Reshaping a minibinder for an RNA polymerase alpha C-terminal domain protein

The starting design is a helical minibinder of 88 residues that lays its first helix across its target, an RNA polymerase alpha subunit C-terminal domain-containing protein from Bacilli. The target sequence may be just one domain of that protein.

Target: MLILTFEHFLTTLSKPANRALQHHGIDSFEKLAALTEKEVLNFHGVGPASLPLLTHGLAQANLSIKK

Starting binder: DGLDPGSPEARRLRRQIQAQIRFKRAVIRHRLDQGYPRTRRLARRLRRIDRAARGGMPFRRSYRRLSRLMQDILQAIPDEEAAAEAAQ

A model of the two together, with the target as the first chain:
Amino acid sequence: MLILTFEHFLTTLSKPANRALQHHGIDSFEKLAALTEKEVLNFHGVGPASLPLLTHGLAQANLSIKK
Amino acid sequence: DGLDPGSPEARRLRRQIQAQIRFKRAVIRHRLDQGYPRTRRLARRLRRIDRAARGGMPFRRSYRRLSRLMQDILQAIPDEEAAAEAAQ
């Protein structure tokens, strides 16, 4: 299967961004897609440098981040 | 039988491979921007892959090369972090 699991996706993030998503209970691509850009950037440890990974990670799961 | 090149299934698979290529490239770039040692050599490998892709390298080959580079970078980053912490 070519689709990346959410667990494997998390391992590709920086440690702070990984911890931030877990701390906020984001454990699936669907939950991540439910957040707006502003909401996810407000997570402590998630900065603008993480947006390309989040965007492309969602895109490979056929999802997109809310604006 | 194999997939017809123009079938909906073949188009869906092609889009999935392209999305994986974009994701792996984003992971590689993100890690390289963190500035760990040996980043210059790994960045050169990414530029070579990108140049070949612009020159028409097939999607499946791009997927393989980016996957290998991503694996190497993810392994190198933990080694570099562990070495830095041990030196403290």
């Amino acid at each position: 299967m070519l689709i990346l699991t959410f667990e494997h996706f998390l391992t590709t993030l920086s440690k702070p961004a990984n911890r931030a998503l877990q701390h906020h209970g984001i454990d699936s691509f669907e939950k991540l897609a439910a957040l707006t850009e502003k909401e996810v950037l407000n997570f402590h440890g998630v900065g603008p440098a993480s947006l390309p990974l989040l965007t492309h990670g969602l895109a490979q799961a056929n999802l997109s981040i809310k604006k | 039988d194999g997939l017809d090149p123009g079938s909906p299934e073949a188009r869906r698979l092609r889009r999935q491979i392209q999305a994986q290529i974009r994701f792996k490239r984003a992971v590689i770039r993100h890690r390289l921007d963190q500035g760990y040692p040996r980043t210059r050599r790994l960045a050169r490998r990414l530029r070579r892959i990108d140049r070949a892709a612009r020159g028409g390298m097939p999607f499946r080959r791009s997927y393989r090369r980016l996957s290998r580079l991503m694996q190497d970078i993810l392994q190198a980053i933990p080694d570099e972090e562990a070495a830095a912490e041990a030196a403290q």

At the center, binder Phe23 rests against target Leu4, Phe9, Thr12, His56 and Gly57. Binder Ala19, Arg22, Ala26 and Val27 pack around it, while Gln20, His30 and Arg31 on the same helix form hydrogen bonds to the target's backbone. Nothing here is measured; all structures and outcomes are computed predictions.

Trial 1 makes p.Gln20Ile in the starting design, where the glutamine touches target Leu2 and hydrogen-bonds to its backbone. Judged against the start, the variant's predicted hold is far looser. The model cannot place it reliably. Isoleucine's side chain cannot form that hydrogen bond, which may matter in this particular background. The starting design remains the current lead.

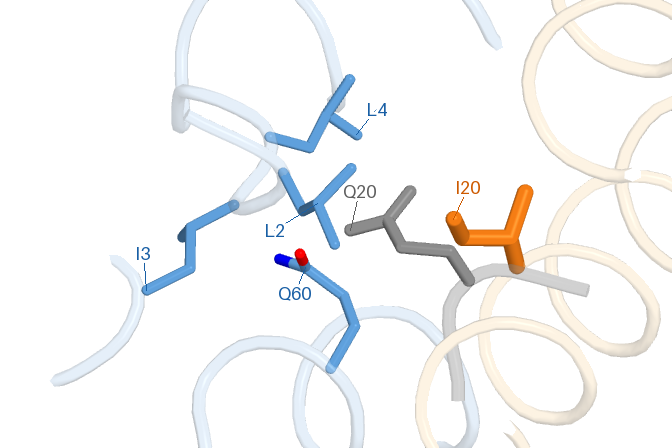
Substitution p.Gln20Ile overlaid on the earlier pose, with the old side chain gray, the new one orange, and target Leu2, Ile3, Leu4 and Gln60 blue. Throughout, dashed lines are the polar contacts of just the one model drawn; the discussion ignores those that don't recur across predictions.

Trial 2 makes p.Gly55Arg in helix 2, at a position with no steady target contact. The prediction is a large gain in affinity, and the variant becomes the current lead. Arg55 makes no steady contact either, but binder Phe23 and Val27 now reach target Leu53, and Phe23 trades target Thr12 for Gln60. Arginine favors helices more than glycine does, so a steadier fold is a plausible cause.

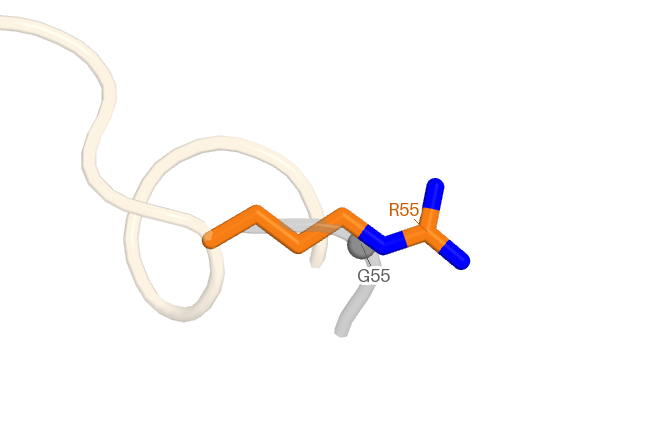
Substitution p.Gly55Arg, with the old binder overlaid on the new pose and no target residue close enough to draw.

Trial 3 combines p.Gln20Ile + p.Lys24Ile + p.Pro37Arg. In the current lead, Gln20 touches target Leu2 and hydrogen-bonds to Gln60, while the other two have no steady partner. The thing to know is that this set is predicted to strengthen the interaction, so all three substitutions carry forward. Both isoleucines settle against target Ile3, as do binder Tyr63 and Met70, suggesting a new hydrophobic cluster. Ile20 fares badly alone in the starting design, so context seems to matter, and no single substitution can take the credit.

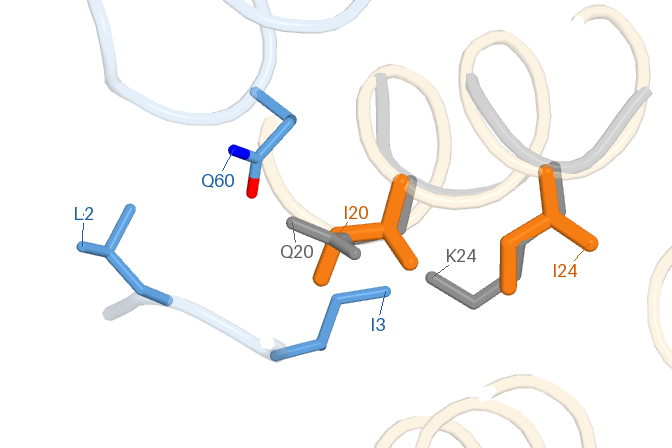
Substitutions p.Gln20Ile + p.Lys24Ile beside target Leu2, Ile3 and Gln60.

Trial 4 brings p.Ala19Ser + p.Gln71Trp + p.Leu74Asp. Ala19 sits against target Gln60, Gln71 grazes target Ile3, and Leu74 leans on target His8. By the model's reckoning, this is a far weaker binder than the current lead. Ser19 keeps its contact and Trp71 reaches His8, but Asp74 only brushes target Thr11, and binder Ile24 loses target Ile3. Replacing a packing leucine with a short, charged side chain may be part of the cost.

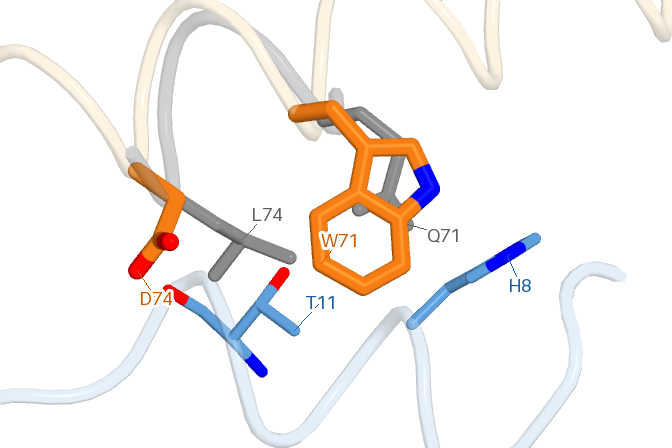
Substitutions p.Gln71Trp + p.Leu74Asp near target His8 and Thr11, with the old binder overlaid on the new pose.

Trial 5 tests p.Phe23Thr + p.Ala26Asn + p.Ile77His. Phe23 lies among target Leu4, Phe9, His56, Gly57 and Gln60, Ala26 meets target His56, and Ile77 skims target Thr11 and Thr12. The short version: likely much worse binding. No dependable complex emerges. Threonine is probably too small to stand in for the ring, though the other substitutions may contribute.

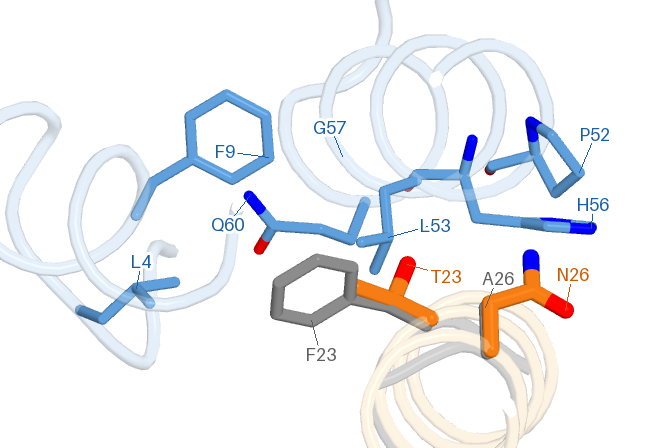
Substitutions p.Phe23Thr + p.Ala26Asn overlaid on the earlier pose, near target Leu4, Phe9, Pro52 and His56.

Trial 6 pairs p.Met70Trp + p.Ile77Gln. Met70 contacts target Ile3 and Leu4, and Ile77 lies just within reach of target Thr11 and Thr12. Judged against the current lead, the modelled hold is far looser. Trp70 touches target Leu2, Leu4 and Thr12, and Gln77 hydrogen-bonds to Thr11, but binder residues 20, 24, 63 and 70 all lose Ile3. The bulky indole may pry that cluster apart.

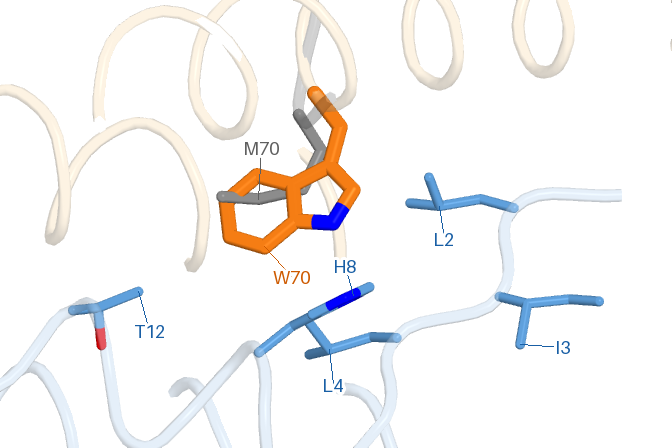
Substitution p.Met70Trp among target Leu2, Ile3, Leu4, His8 and Thr12.

Trial 7 makes p.Arg22Lys + p.Tyr63Phe + p.Ser67Lys. Arg22 rests on target His56, Tyr63 touches target Met1 and Ile3 and hydrogen-bonds to the Leu2 backbone, and Ser67 grazes Ile3. Predicted affinity is about unchanged, and the current lead stays. Both lysines keep the old contacts, and Phe63 covers target Met1, Leu2 and Ile3. This suggests that the ring at position 63 matters more than its hydroxyl.

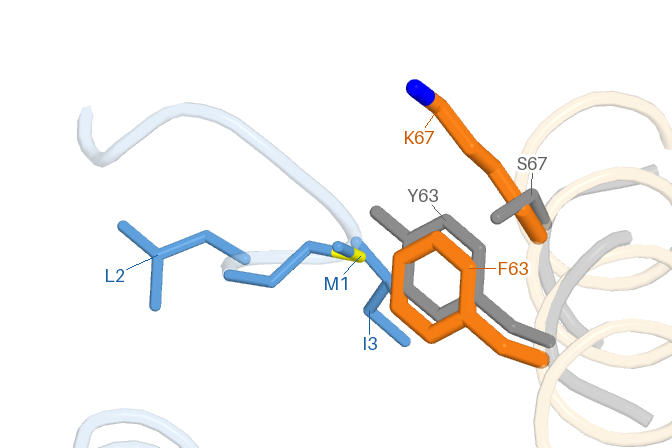
Substitutions p.Tyr63Phe + p.Ser67Lys beside target Met1, Leu2 and Ile3.

Trial 8 introduces p.Gln16Glu + p.Ser67Asn. Gln16 hydrogen-bonds to the target backbone at Met1 and Gln60, and Ser67 lightly touches target Ile3. The thing to know is that the pair is expected to leave the interaction about as it is, so neither is kept. Glu16 loses its bonds, while Asn67 bonds to the backbone of Met1 and Ile3. Binder Ile20 and Ile24 leave Ile3 as packing on target Leu2 grows, so gains and losses may cancel.

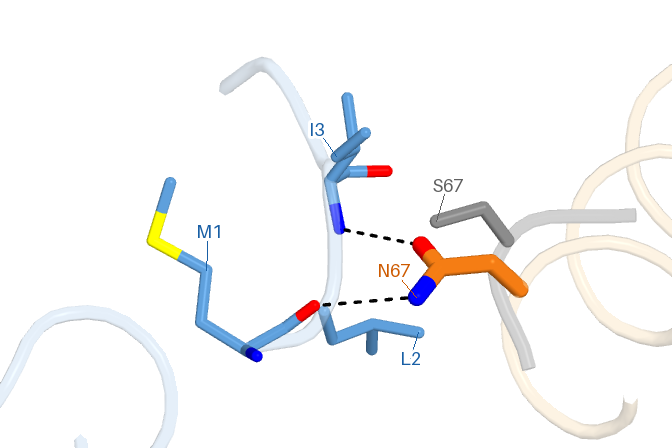
Substitution p.Ser67Asn beside target Met1, Leu2 and Ile3.

Trial 9 tests p.Phe23Tyr + p.Ala26Leu, changing the central ring and the alanine that shares target His56 with it. By the model's reckoning, the variant binds more weakly than the current lead. Tyr23 gains target Leu2 but loses Phe9, Leu26 adds target Pro52, and binder Ile20 and Ile24 slip off target Ile3. Added bulk at either position may shift the helix.

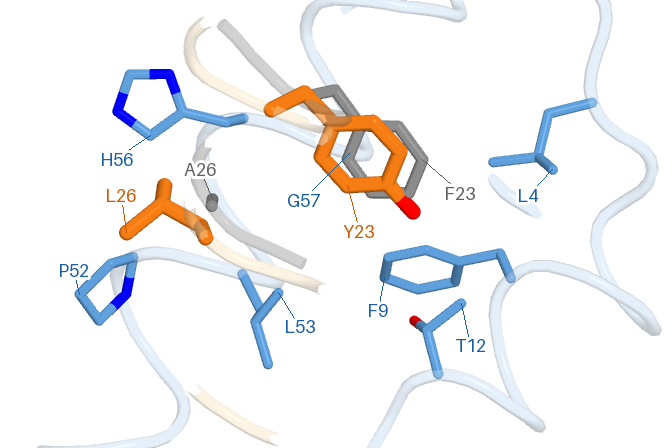
Substitutions p.Phe23Tyr + p.Ala26Leu near target Leu4, Phe9, Pro52 and His56.

Trial 10 combines p.Arg22Tyr + p.Ile77Phe + p.Glu81Lys. Arg22 lies against target His56, Ile77 brushes target Thr11 and Thr12, and Glu81 just reaches target Lys15. The short version: likely far worse binding. The model finds no convincing placement, so contacts cannot explain the loss. Crowding by the new rings or repulsion between Lys81 and target Lys15 is possible.

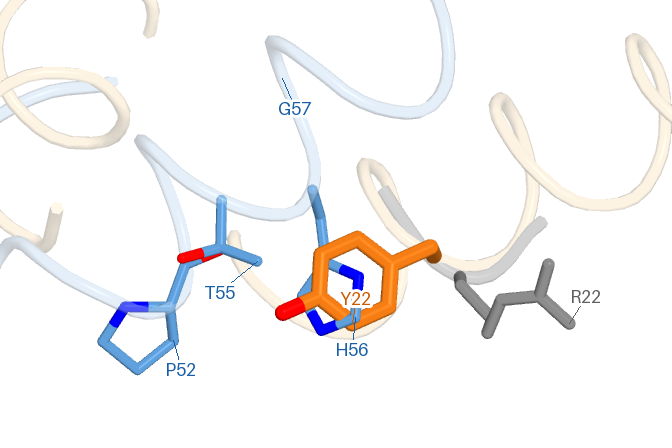
Substitution p.Arg22Tyr overlaid on the earlier pose, near target Pro52, Thr55, His56 and Gly57.

Trial 11 makes p.Phe23Leu + p.Ile24Pro + p.Tyr63Arg. Phe23 fills the central patch, Ile24 touches target Ile3, and Tyr63 engages the target's first three residues. Next to the current lead, the computed hold is much looser. Leu23 misses target Phe9, Pro24 has no steady contact, and Arg63 only grazes target Met1. Losing both rings probably thins the packing, and proline may also distort helix 1.

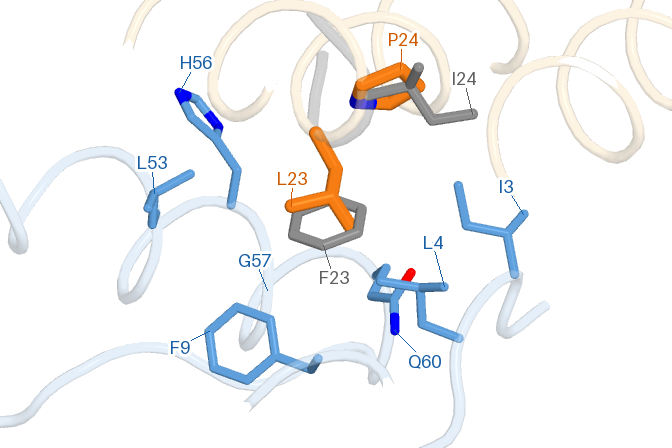
Substitutions p.Phe23Leu + p.Ile24Pro near target Ile3, Leu4, Phe9 and His56.

Trial 12 brings p.Arg22Leu + p.Ile24Leu + p.Glu81Tyr, at residues that touch target His56, Ile3 and, faintly, Lys15, respectively. The prediction is a large loss in affinity. Leu22 keeps His56 and Tyr81 lies against Lys15, but binder Leu24 and Ile20 both lose Ile3. The cluster may depend on side-chain shape as well as hydrophobicity, although position 24 is not tested alone.

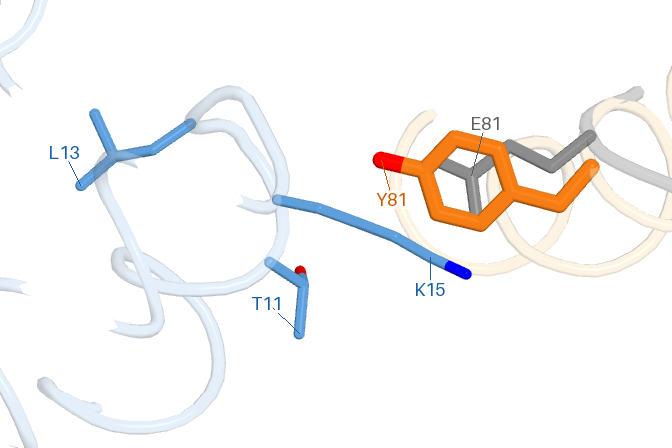
Substitution p.Glu81Tyr near target Thr11, Leu13 and Lys15.

Trial 13 tests p.Arg22Leu + p.Met70Gln + p.Glu81Lys. Arg22 meets target His56, Met70 covers target Ile3 and Leu4, and Glu81 skims target Lys15. The thing to know is that this set weakens the modelled interaction. Leu22 stays on His56, and Lys81 brushes target Thr11. Gln70 keeps Leu4 and hydrogen-bonds to target Gln60, but both it and binder Ile24 lose Ile3. The new polar contact may not repay the lost nonpolar packing.

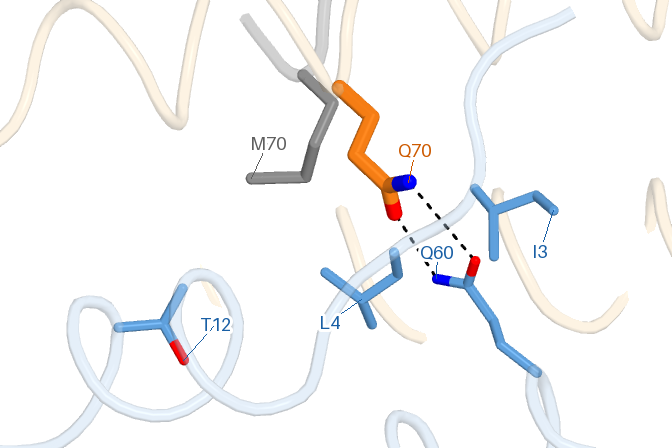
Substitution p.Met70Gln among target Ile3, Leu4, Thr12 and Gln60.

Trial 14 pairs p.Ala26Asp + p.Leu74His, replacing residues that rest on target His56 and His8, respectively. By the model's reckoning, this is a much weaker binder than the current lead. Its position on the target is uncertain. One possible reason is the cost of stripping water from polar groups placed where nonpolar side chains fit.

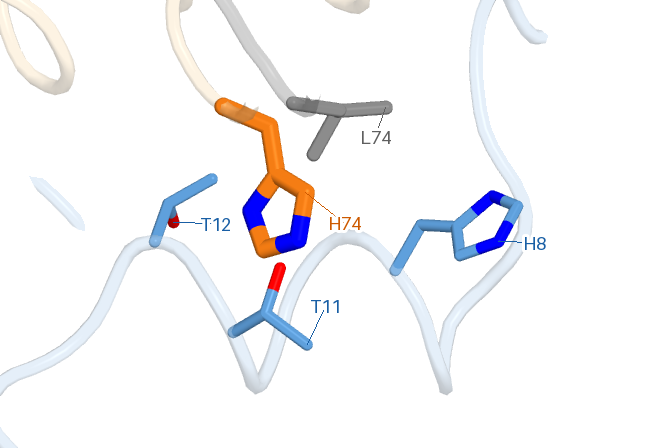
Substitution p.Leu74His overlaid on the earlier pose, near target His8, Thr11 and Thr12.

Trial 15 makes p.Tyr63Trp alone. The tyrosine touches target Met1 and Ile3 and bonds to the Leu2 backbone. The short version: likely no real change, so the current lead stays. Trp63 spreads over all three residues without that hydrogen bond, again suggesting that an aromatic face is enough here.

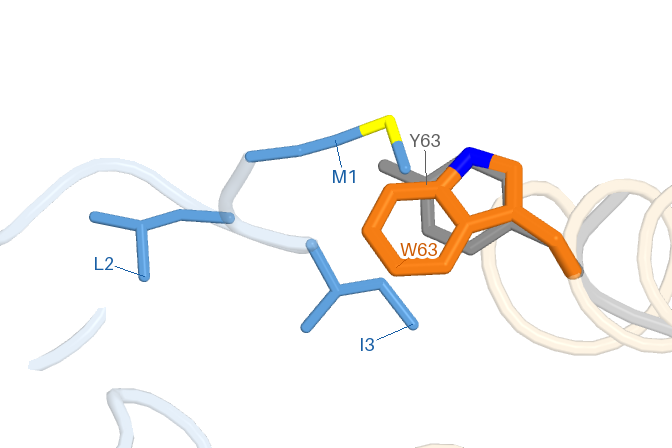
Substitution p.Tyr63Trp beside target Met1, Leu2 and Ile3.

Trial 16 combines p.Phe23Leu + p.His30Glu + p.Tyr63Leu. Phe23 occupies the central patch, His30 leans on target Leu53, and Tyr63 covers the target's first residues. Judged against the current lead, the predicted hold is far looser. There is no trustworthy pose to read, but shrinking two aromatic side chains and putting a charge beside Leu53 could each hurt.

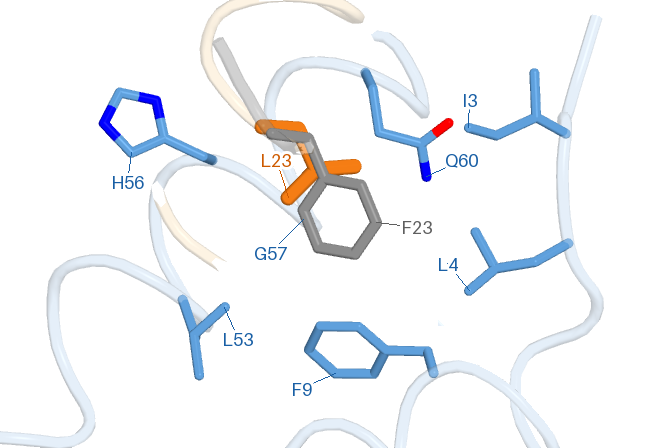
Substitution p.Phe23Leu overlaid on the earlier pose, near target Leu4, Phe9, Leu53 and His56.

Trial 17 makes p.Tyr36Ala + p.Pro78Lys, in a loop and in helix 3, where neither residue has a steady target contact. The prediction is a gain in affinity, and the variant becomes the current lead. The new residues make no steady contact either, though binder Ile77 settles onto target Thr11 and binder Tyr63 loses target Ile3. These shifts explain little. Removing proline may regularize helix 3, but the two substitutions cannot be separated.

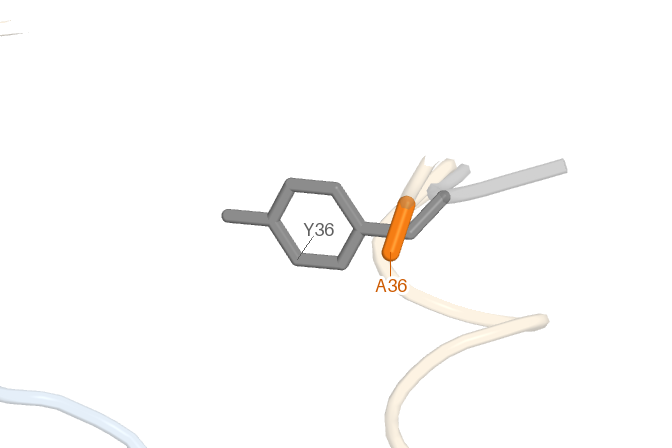
Substitution p.Tyr36Ala, with no target residue close enough to draw.

That variant is the best overall, with a confidently modelled interface and far better predicted binding than the start. It carries p.Gln20Ile + p.Lys24Ile + p.Tyr36Ala + p.Pro37Arg + p.Gly55Arg + p.Pro78Lys.

Final binder: DGLDPGSPEARRLRRQIQAIIRFIRAVIRHRLDQGARRTRRLARRLRRIDRAARRGMPFRRSYRRLSRLMQDILQAIKDEEAAAEAAQ

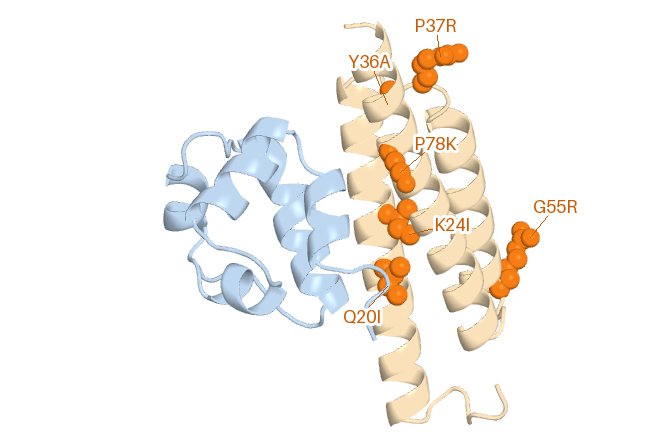
The final complex, with the target pale blue, the binder pale orange, and side chains that differ from the start as orange spheres.

For this target, the predictions favor phenylalanine at binder position 23, set against target Leu4, Phe9, His56, Gly57 and Gln60. Every variant that replaces it fares worse, as does every one that replaces the small Ala26, though always alongside other substitutions. Binder Ala19, Arg22, Val27 and His30 complete that face, with lysine apparently tolerated at 22.

Around target Met1 to Leu4, the predictions favor nonpolar packing: isoleucines together at binder positions 20 and 24, a flexible methionine at 70, and an aromatic ring at 63. Binder Leu74 and Ile77 extend the surface over target His8, Thr11 and Thr12. The combined substitutions argue against acidic side chains at binder positions 26, 30 and 74, proline at 24, and bulky or polar replacements at 70. Away from the interface, the predictions appear to favor replacing glycine and proline within helices with better helix formers.